Target: copper chaperone PCu(A)C from Pseudomonadaceae.

Target sequence: MFARILFSSLLALSCSPVFAIDYQVGELQIGSPWSRALPPNAPAGAVYFSVKNNSRTEDRLIGAATPSAAKTELHTHAKVGEVMRMQRIDSLAIPAGTEVKLAPGGHHVMYFGLKSPLPVGSRFPLTLEFEKAGKVEVEVEVRSDAPASEGQAHH

Starting minibinder: GEEEAAIEAALKEFRDYWMNLFRKYLEQLRRQMEEDGTLSEEEARRQARLFLAFVEDHIEGVRRQLQ

Predicted complex (target, then binder):
Amino acid sequence: MFARILFSSLLALSCSPVFAIDYQVGELQIGSPWSRALPPNAPAGAVYFSVKNNSRTEDRLIGAATPSAAKTELHTHAKVGEVMRMQRIDSLAIPAGTEVKLAPGGHHVMYFGLKSPLPVGSRFPLTLEFEKAGKVEVEVEVRSDAPASEGQAHH
Amino acid sequence: GEEEAAIEAALKEFRDYWMNLFRKYLEQLRRQMEEDGTLSEEEARRQARLFLAFVEDHIEGVRRQLQ
């Protein structure tokens, strides 16, 4: 009798209002991983998220992988002379005490050779590797549009 | 204006890369439709629109960074 009530009470205590759960690895917080919906065999796509470094030391995003695509790369946009170019980079610095945002038009995780469609509302796993904090698996949310939070993400 | 022309010039190579990727995807869809017989024209158009939406969003994101 009492054990059943306690079990139900524990569930009720877990019903506290919770926002989308951030991912944590060491002292890094990873927020809101998302990607745009893509058709079957899409040649490329991109993942966006934030990384907050709550430590006193710099870390680096050094890799990413997903079973949903043939390969992944870290990319940035850089001005080379008078033109903007997308460049593959080996790592992305996450300075101590900062938040780095990977967003459309900025840094991002690019993936190539999508193996199955990414419909709106689906999720897929992405493993991020940080030089100091190590590996973390996140679930990437597939969305129909860049969220209105594009402006919110800049706040 | 001079600023708008500079933005478009800076964006041109990036846009050309992504539009080339889109054209390659369209060729893949054409093969599935015409050579393999595994894809209807209606479905090919839907898939093309989905990938184009990603491409355009990516290009527009870079354009906003240049502004």
């Amino acid at each position: 009798m009492f054990a059943r009530i306690l079990f139900s009470s524990l569930l009720a205590l877990s019903c506290s209002p919770v926002f989308a759960i951030d991912y944590q690895v060491g002292e890094l917080q990873i927020g809101s991983p998302w990607s745009r919906a893509l058709p079957p065999n899409a040649p490329a796509g991109a993942v966006y998220f934030s990384v907050k470094n709550n430590s006193r030391t710099e870390d680096r995003l050094i890799g990413a992988a997903t079973p949903s695509a043939a390969k992944t790369e870290l990319h940035t946009h850089a001005k080379v002379g008078e033109v903007m170019r997308m460049q593959r980079i080996d790592s992305l610095a996450i300075p101590a005490g900062t938040e780095v945002k990977l967003a459309p038009g900025g840094h991002h995780v690019m993936y190539f050779g999508l193996k199955s469609p990414l419909p709106v509302g689906s999720r897929f796993p992405l493993t991020l590797e940080f030089e100091k904090a190590g590996k973390v698996e996140v679930e990437v949310e597939v969305r129909s549009d860049a969220p209105a939070s594009e402006g919110q993400a800049h706040h | 204006g001079e600023e708008e022309a500079a933005i478009e010039a800076a964006l041109k190579e990036f846009r050309d890369y992504w539009m080339n990727l889109f054209r390659k995807y369209l060729e893949q869809l054409r093969r599935q439709m015409e050579e393999d017989g595994t894809l209807s024209e209606e479905e090919a158009r839907r898939q093309a629109r989905l990938f184009l939406a990603f491409v355009e969003d990516h290009i527009e994101g870079v354009r906003r960074q240049l502004q």

All structures and binding effects were predicted computationally, and none was measured experimentally.

## Step 1

The starting binder, the first parent, was changed from Q to V at position 28 and L to R at position 66. Q28 had grazed target N41, and L66 had rested against target M84. The variant was a poorer predicted binder. It could not be placed reliably, perhaps because charged arginine suited the nonpolar methionine less well than leucine.

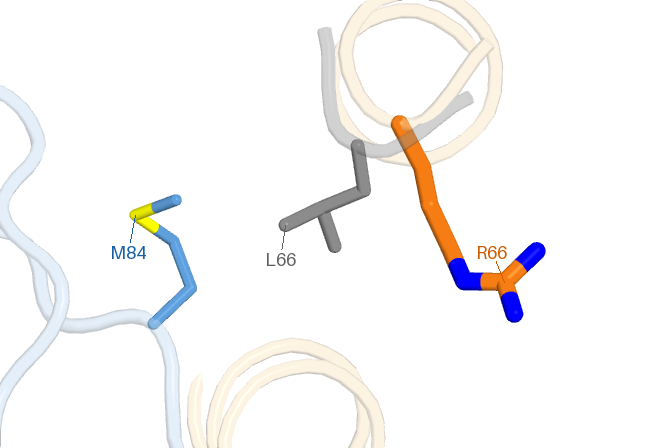
L to R at position 66, overlaid on the parent's pose beside target M84, with the old side chain gray, the new one orange and the target blue. These views use one predicted model apiece and draw its polar contacts as dashes; the text counts only contacts that most of the models share.

## Step 2

The changes were F to E at position 54 and G to I at position 61. F54 had covered target R36, L38, A44, G45 and A46, while G61 had skimmed target P104 and G105. The modelled interaction became much weaker. No dependable pose emerged; burying a carboxylate on a largely nonpolar patch was probably costly.

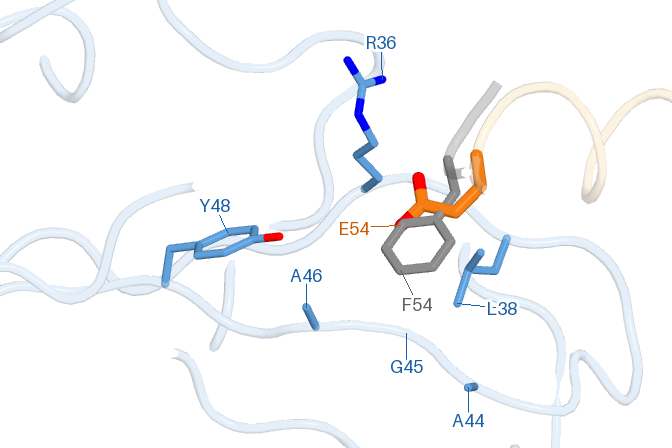
F to E at position 54, with target R36, L38 and A44 to A46.

## Step 3

D to H at position 57 accompanied Q to F at position 65. D57 had formed a salt bridge with target R36, and Q65 had touched target G105. This gave a far poorer predicted binder, with an uncertain pose. Loss of the charge pair or added bulk beside the target loop could have been responsible.

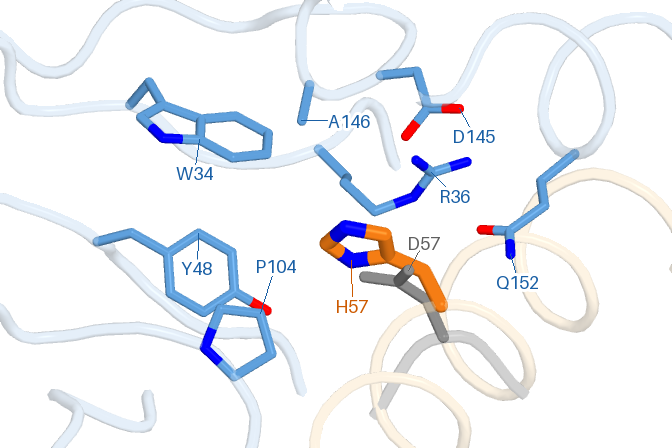
D to H at position 57, with target residues including R36, Y48 and P104.

## Step 4

This step combined E to F at position 13 with F to I at position 54. E13 had made a salt bridge to target R85, and F54 had lain across the target's L38 and A44 to A46 patch. The modelled interaction weakened sharply, leaving no reliable arrangement. Branched isoleucine may have been a poor substitute for a flat ring.

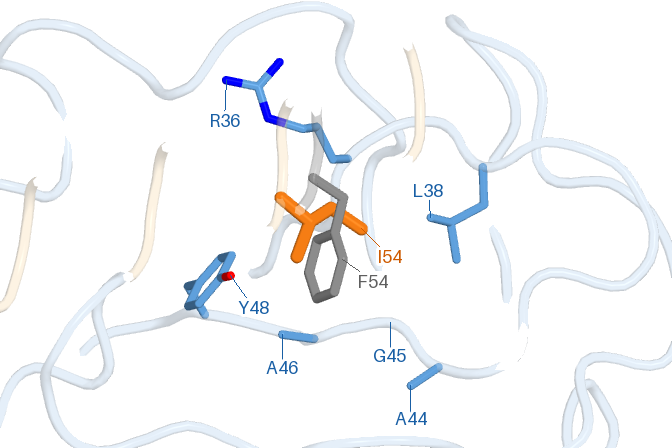
F to I at position 54, with target R36, L38 and A44 to A46.

## Step 5

Y to V at position 25 was paired with G to L at position 61. Y25 had contacted target P39, A42 and P43 and hydrogen-bonded to the P40 backbone; G61 had sat near target P104. The result was a poorer predicted binder whose placement was uncertain. Valine probably lacked the reach for this proline-rich loop, and its side chain offered no hydrogen bond.

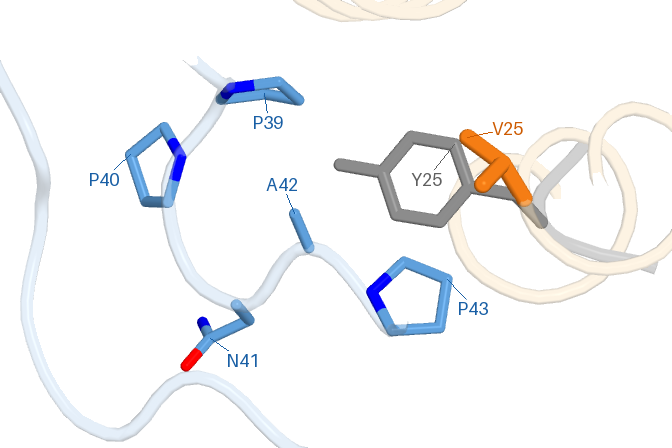
Y to V at position 25, beside target P39 to P43.

## Step 6

The changes were F to A at position 14 and H to Y at position 58. F14 had touched target H77 and M86, while H58 had hydrogen-bonded to target Y48 and contacted H108. The modelled interaction was essentially unchanged in strength, and the parent was retained. A14 made no consistent contact, but Y58 hydrogen-bonded to target H77 and met M86 and H108, possibly compensating for the missing phenyl ring.

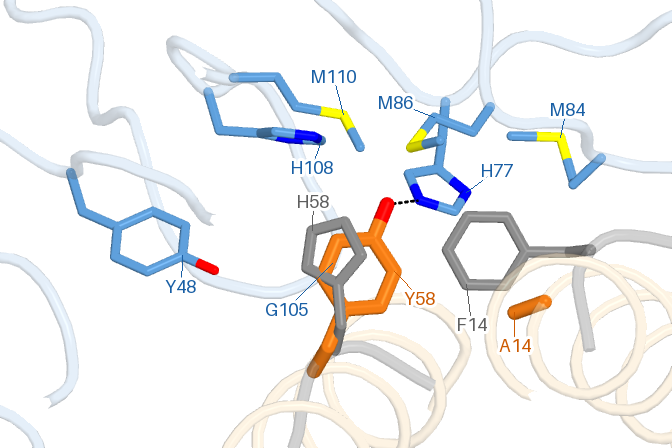
H to Y at position 58 and F to A at position 14, with target Y48, H77, M86 and H108.

## Step 7

Q to V at position 32 came with F to I at position 54. Q32 had only brushed target N41, whereas F54 had covered the patch around target G45. The variant was a far poorer predicted binder and lacked a credible pose. The similarity to step 4 pointed toward loss of the ring, although neither step isolated it.

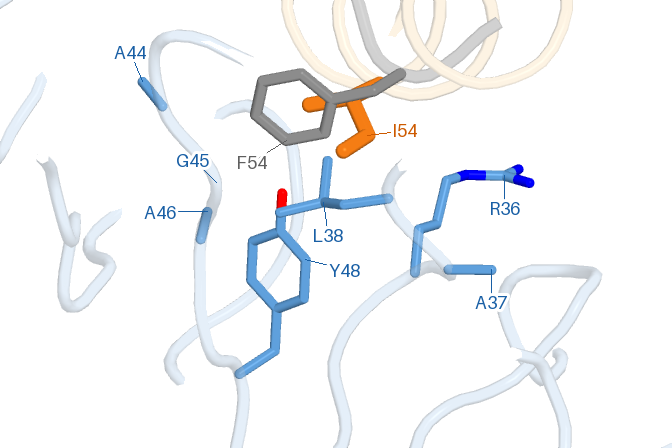
F to I at position 54, with target R36 to L38 and A44 to A46.

## Step 8

This step made E to Y at position 13 and G to K at position 61. E13 had paired with target R85, and G61 had skimmed target P104 and G105. The modelled interaction got weaker. Y13 contacted target R85 and M86, and K61 met target P104 and formed a salt bridge with E150. These gains apparently did not offset losses that included binder A10's backbone hydrogen bond to target M84.

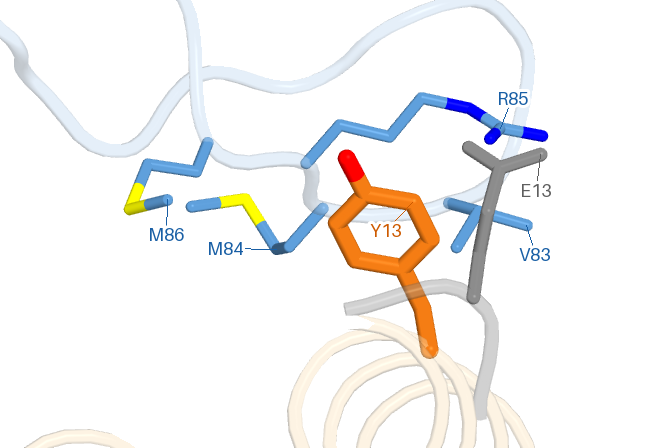
E to Y at position 13, beside target V83 to M86.

## Step 9

E to R at position 13 was combined with L to Y at position 21. The original residues had contacted target R85 and P43, respectively. A poorer predicted binder resulted. Y21 still met target P43, but R13 only grazed target V83, and binder A10 lost its backbone bond. Repulsion between R13 and target R85 may have contributed.

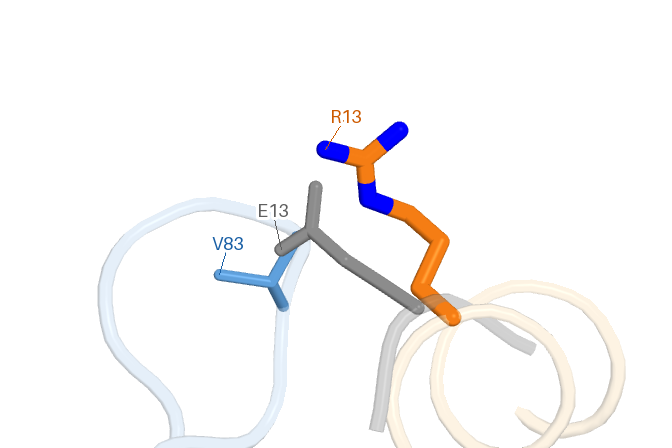
E to R at position 13 near target V83, with the parent overlaid on the new pose.

## Step 10

The changes were F to W at position 54 and L to V at position 66. F54 had occupied the patch around target G45, and L66 had touched target M84. The modelled interaction weakened. W54 retained target R36, L38 and G45 but lost A44 and A46, while V66 scarcely reached M84. The larger ring and shorter aliphatic chain may both have fitted less closely.

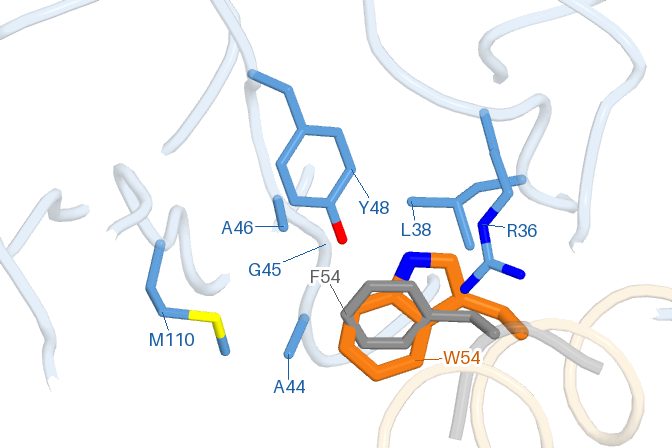
F to W at position 54, with target R36, L38 and A44 to A46.

## Step 11

F to Q at position 14 accompanied G to N at position 61. F14 had rested on target H77 and M86, and G61 had bordered target P104 and G105. The variant was a poorer predicted binder, without a trustworthy pose. Every replacement of G61 had accompanied a decline, suggesting limited room there, though none was tested alone.

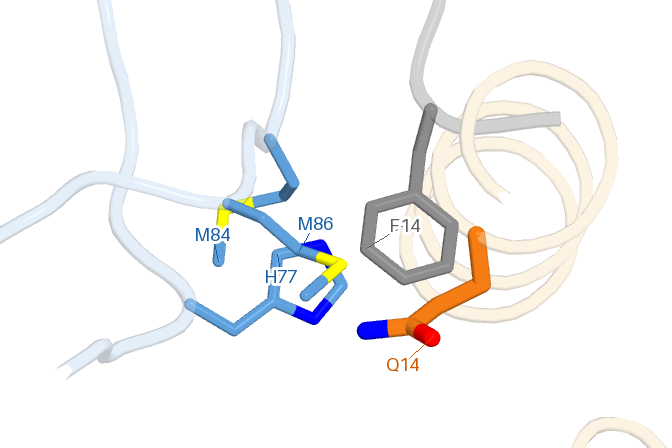
F to Q at position 14, with target H77, M84 and M86.

## Step 12

W to K at position 18 was paired with Q to R at position 65. W18 had contacted target A44, M86 and M110, and Q65 had touched target G105. The modelled interaction got stronger, and this variant became the parent. K18 hydrogen-bonded to target H77, while R65 bonded to the target backbone at H77 and G105 and lay against G106. The new polar contacts may have outweighed the lost nonpolar packing.

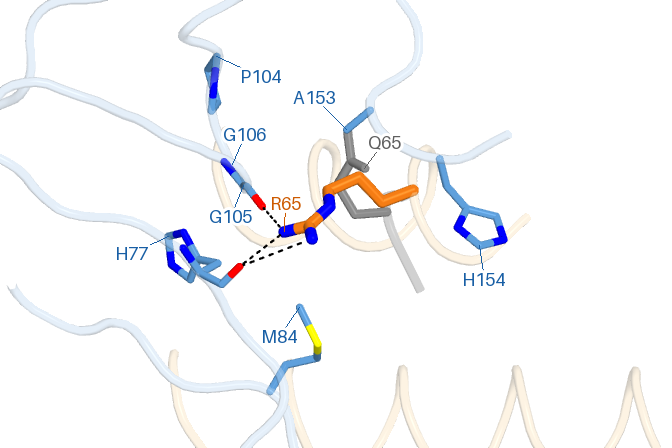
Q to R at position 65, with target residues including H77, G105 and G106.

## Step 13

The changes were E to P at position 13 and F to A at position 14. In the new parent, E13 had touched target V83 and paired with R85, and F14 had contacted target H77 and M84. The variant was a better predicted binder and was carried forward. P13 lay against target V83 and R85, while binder A10 and A14 both formed backbone hydrogen bonds with target M84. Smaller side chains may have let the helix approach this strand, making the salt bridge dispensable.

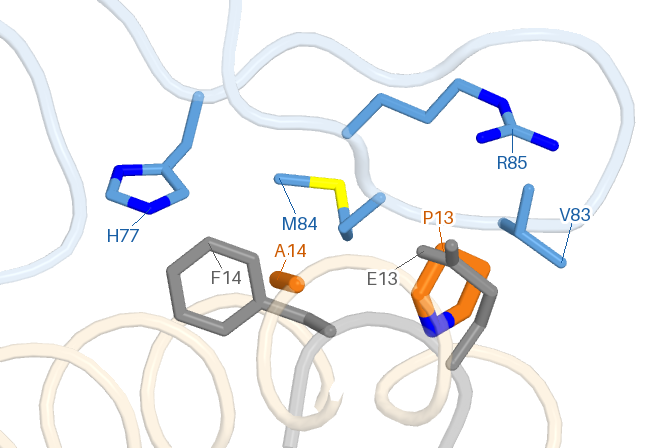
E to P at position 13 and F to A at position 14 near target H77 and V83 to R85, with the parent overlaid on the new pose.

## Step 14

F to I at position 54 came with V to L at position 62. F54 had covered target L38 and A44 to A46, and V62 had contacted target H77, M84 and G105. The modelled interaction became far weaker, and no reliable pose was found. Isoleucine had now fared badly with three different partner changes, making it the likelier cause.

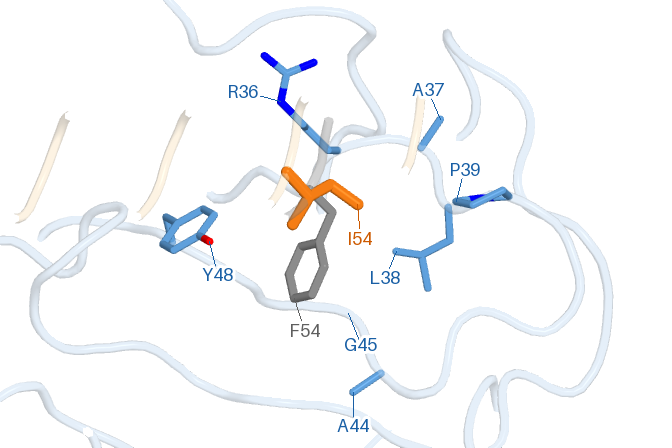
F to I at position 54, with target residues including L38, A44 and G45.

## Step 15

This step made A to L at position 10 and L to V at position 66. Both original residues had engaged target M84, A10 through its backbone. The result was a poorer predicted binder. L10 kept the backbone bond and added packing against target V83 and M84, and V66 still touched M84, so the contacts did not explain the decline.

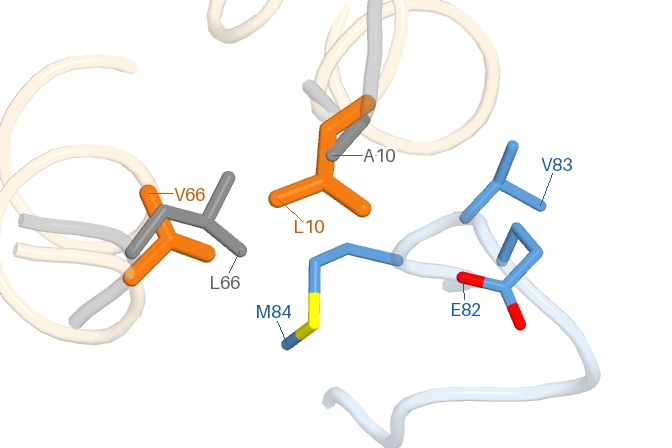
A to L at position 10 and L to V at position 66, beside target E82 to M84.

## Step 16

K to W at position 18 was combined with Q to R at position 47. In the parent, K18 had touched target M86, and Q47 had rested on target P39 and P40. The modelled interaction strengthened, and both changes were kept. W18 hydrogen-bonded to target H77 and packed against it, M86 and M110; R47 retained the proline contacts. Tryptophan plausibly supplied both a hydrogen bond donor and nonpolar surface. The gain in step 12 may therefore have come from R65, although position 18 was never changed alone.

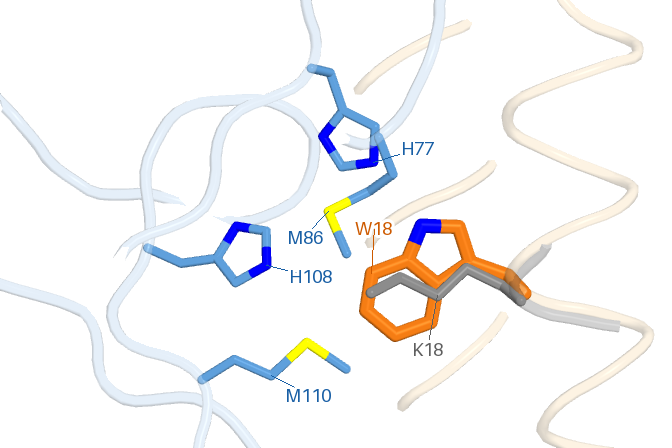
K to W at position 18, with target H77, M86, H108 and M110.

## Final design and target preferences

The step 16 variant was the best overall and a far better predicted binder than the start. It carried P13, A14, R47 and R65, with W18 restored.

Final sequence: GEEEAAIEAALKPARDYWMNLFRKYLEQLRRQMEEDGTLSEEEARRRARLFLAFVEDHIEGVRRRLQ

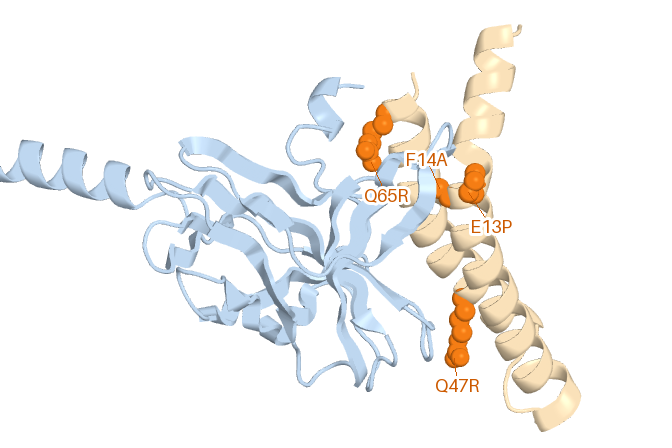
The final complex, with the target pale blue, the binder pale orange and side chains differing from the start as orange spheres.

The predictions favored phenylalanine at binder position 54, over target L38 and A44 to A46. Binder Y25 and F51 held the target's P39 to P43 loop, while acidic D57 paired with target R36 and H58 hydrogen-bonded to target Y48.

Along the target's V83 to M86 strand, the predictions favored compact residues at binder positions 10, 13 and 14, with backbone hydrogen bonds to target M84. They also favored binder W18 against target H77, M86 and M110, a long hydrogen bond donor such as R65 reaching the target backbone, and L66 against target M84.

Changes to avoid, by these predictions, were chiefly isoleucine or glutamate at binder position 54, with tryptophan there a milder liability. Enlarging G61 or replacing Y25, D57 or L66 also accompanied weaker modelled binding. Because all changes came in pairs, each single-position preference remained an inference.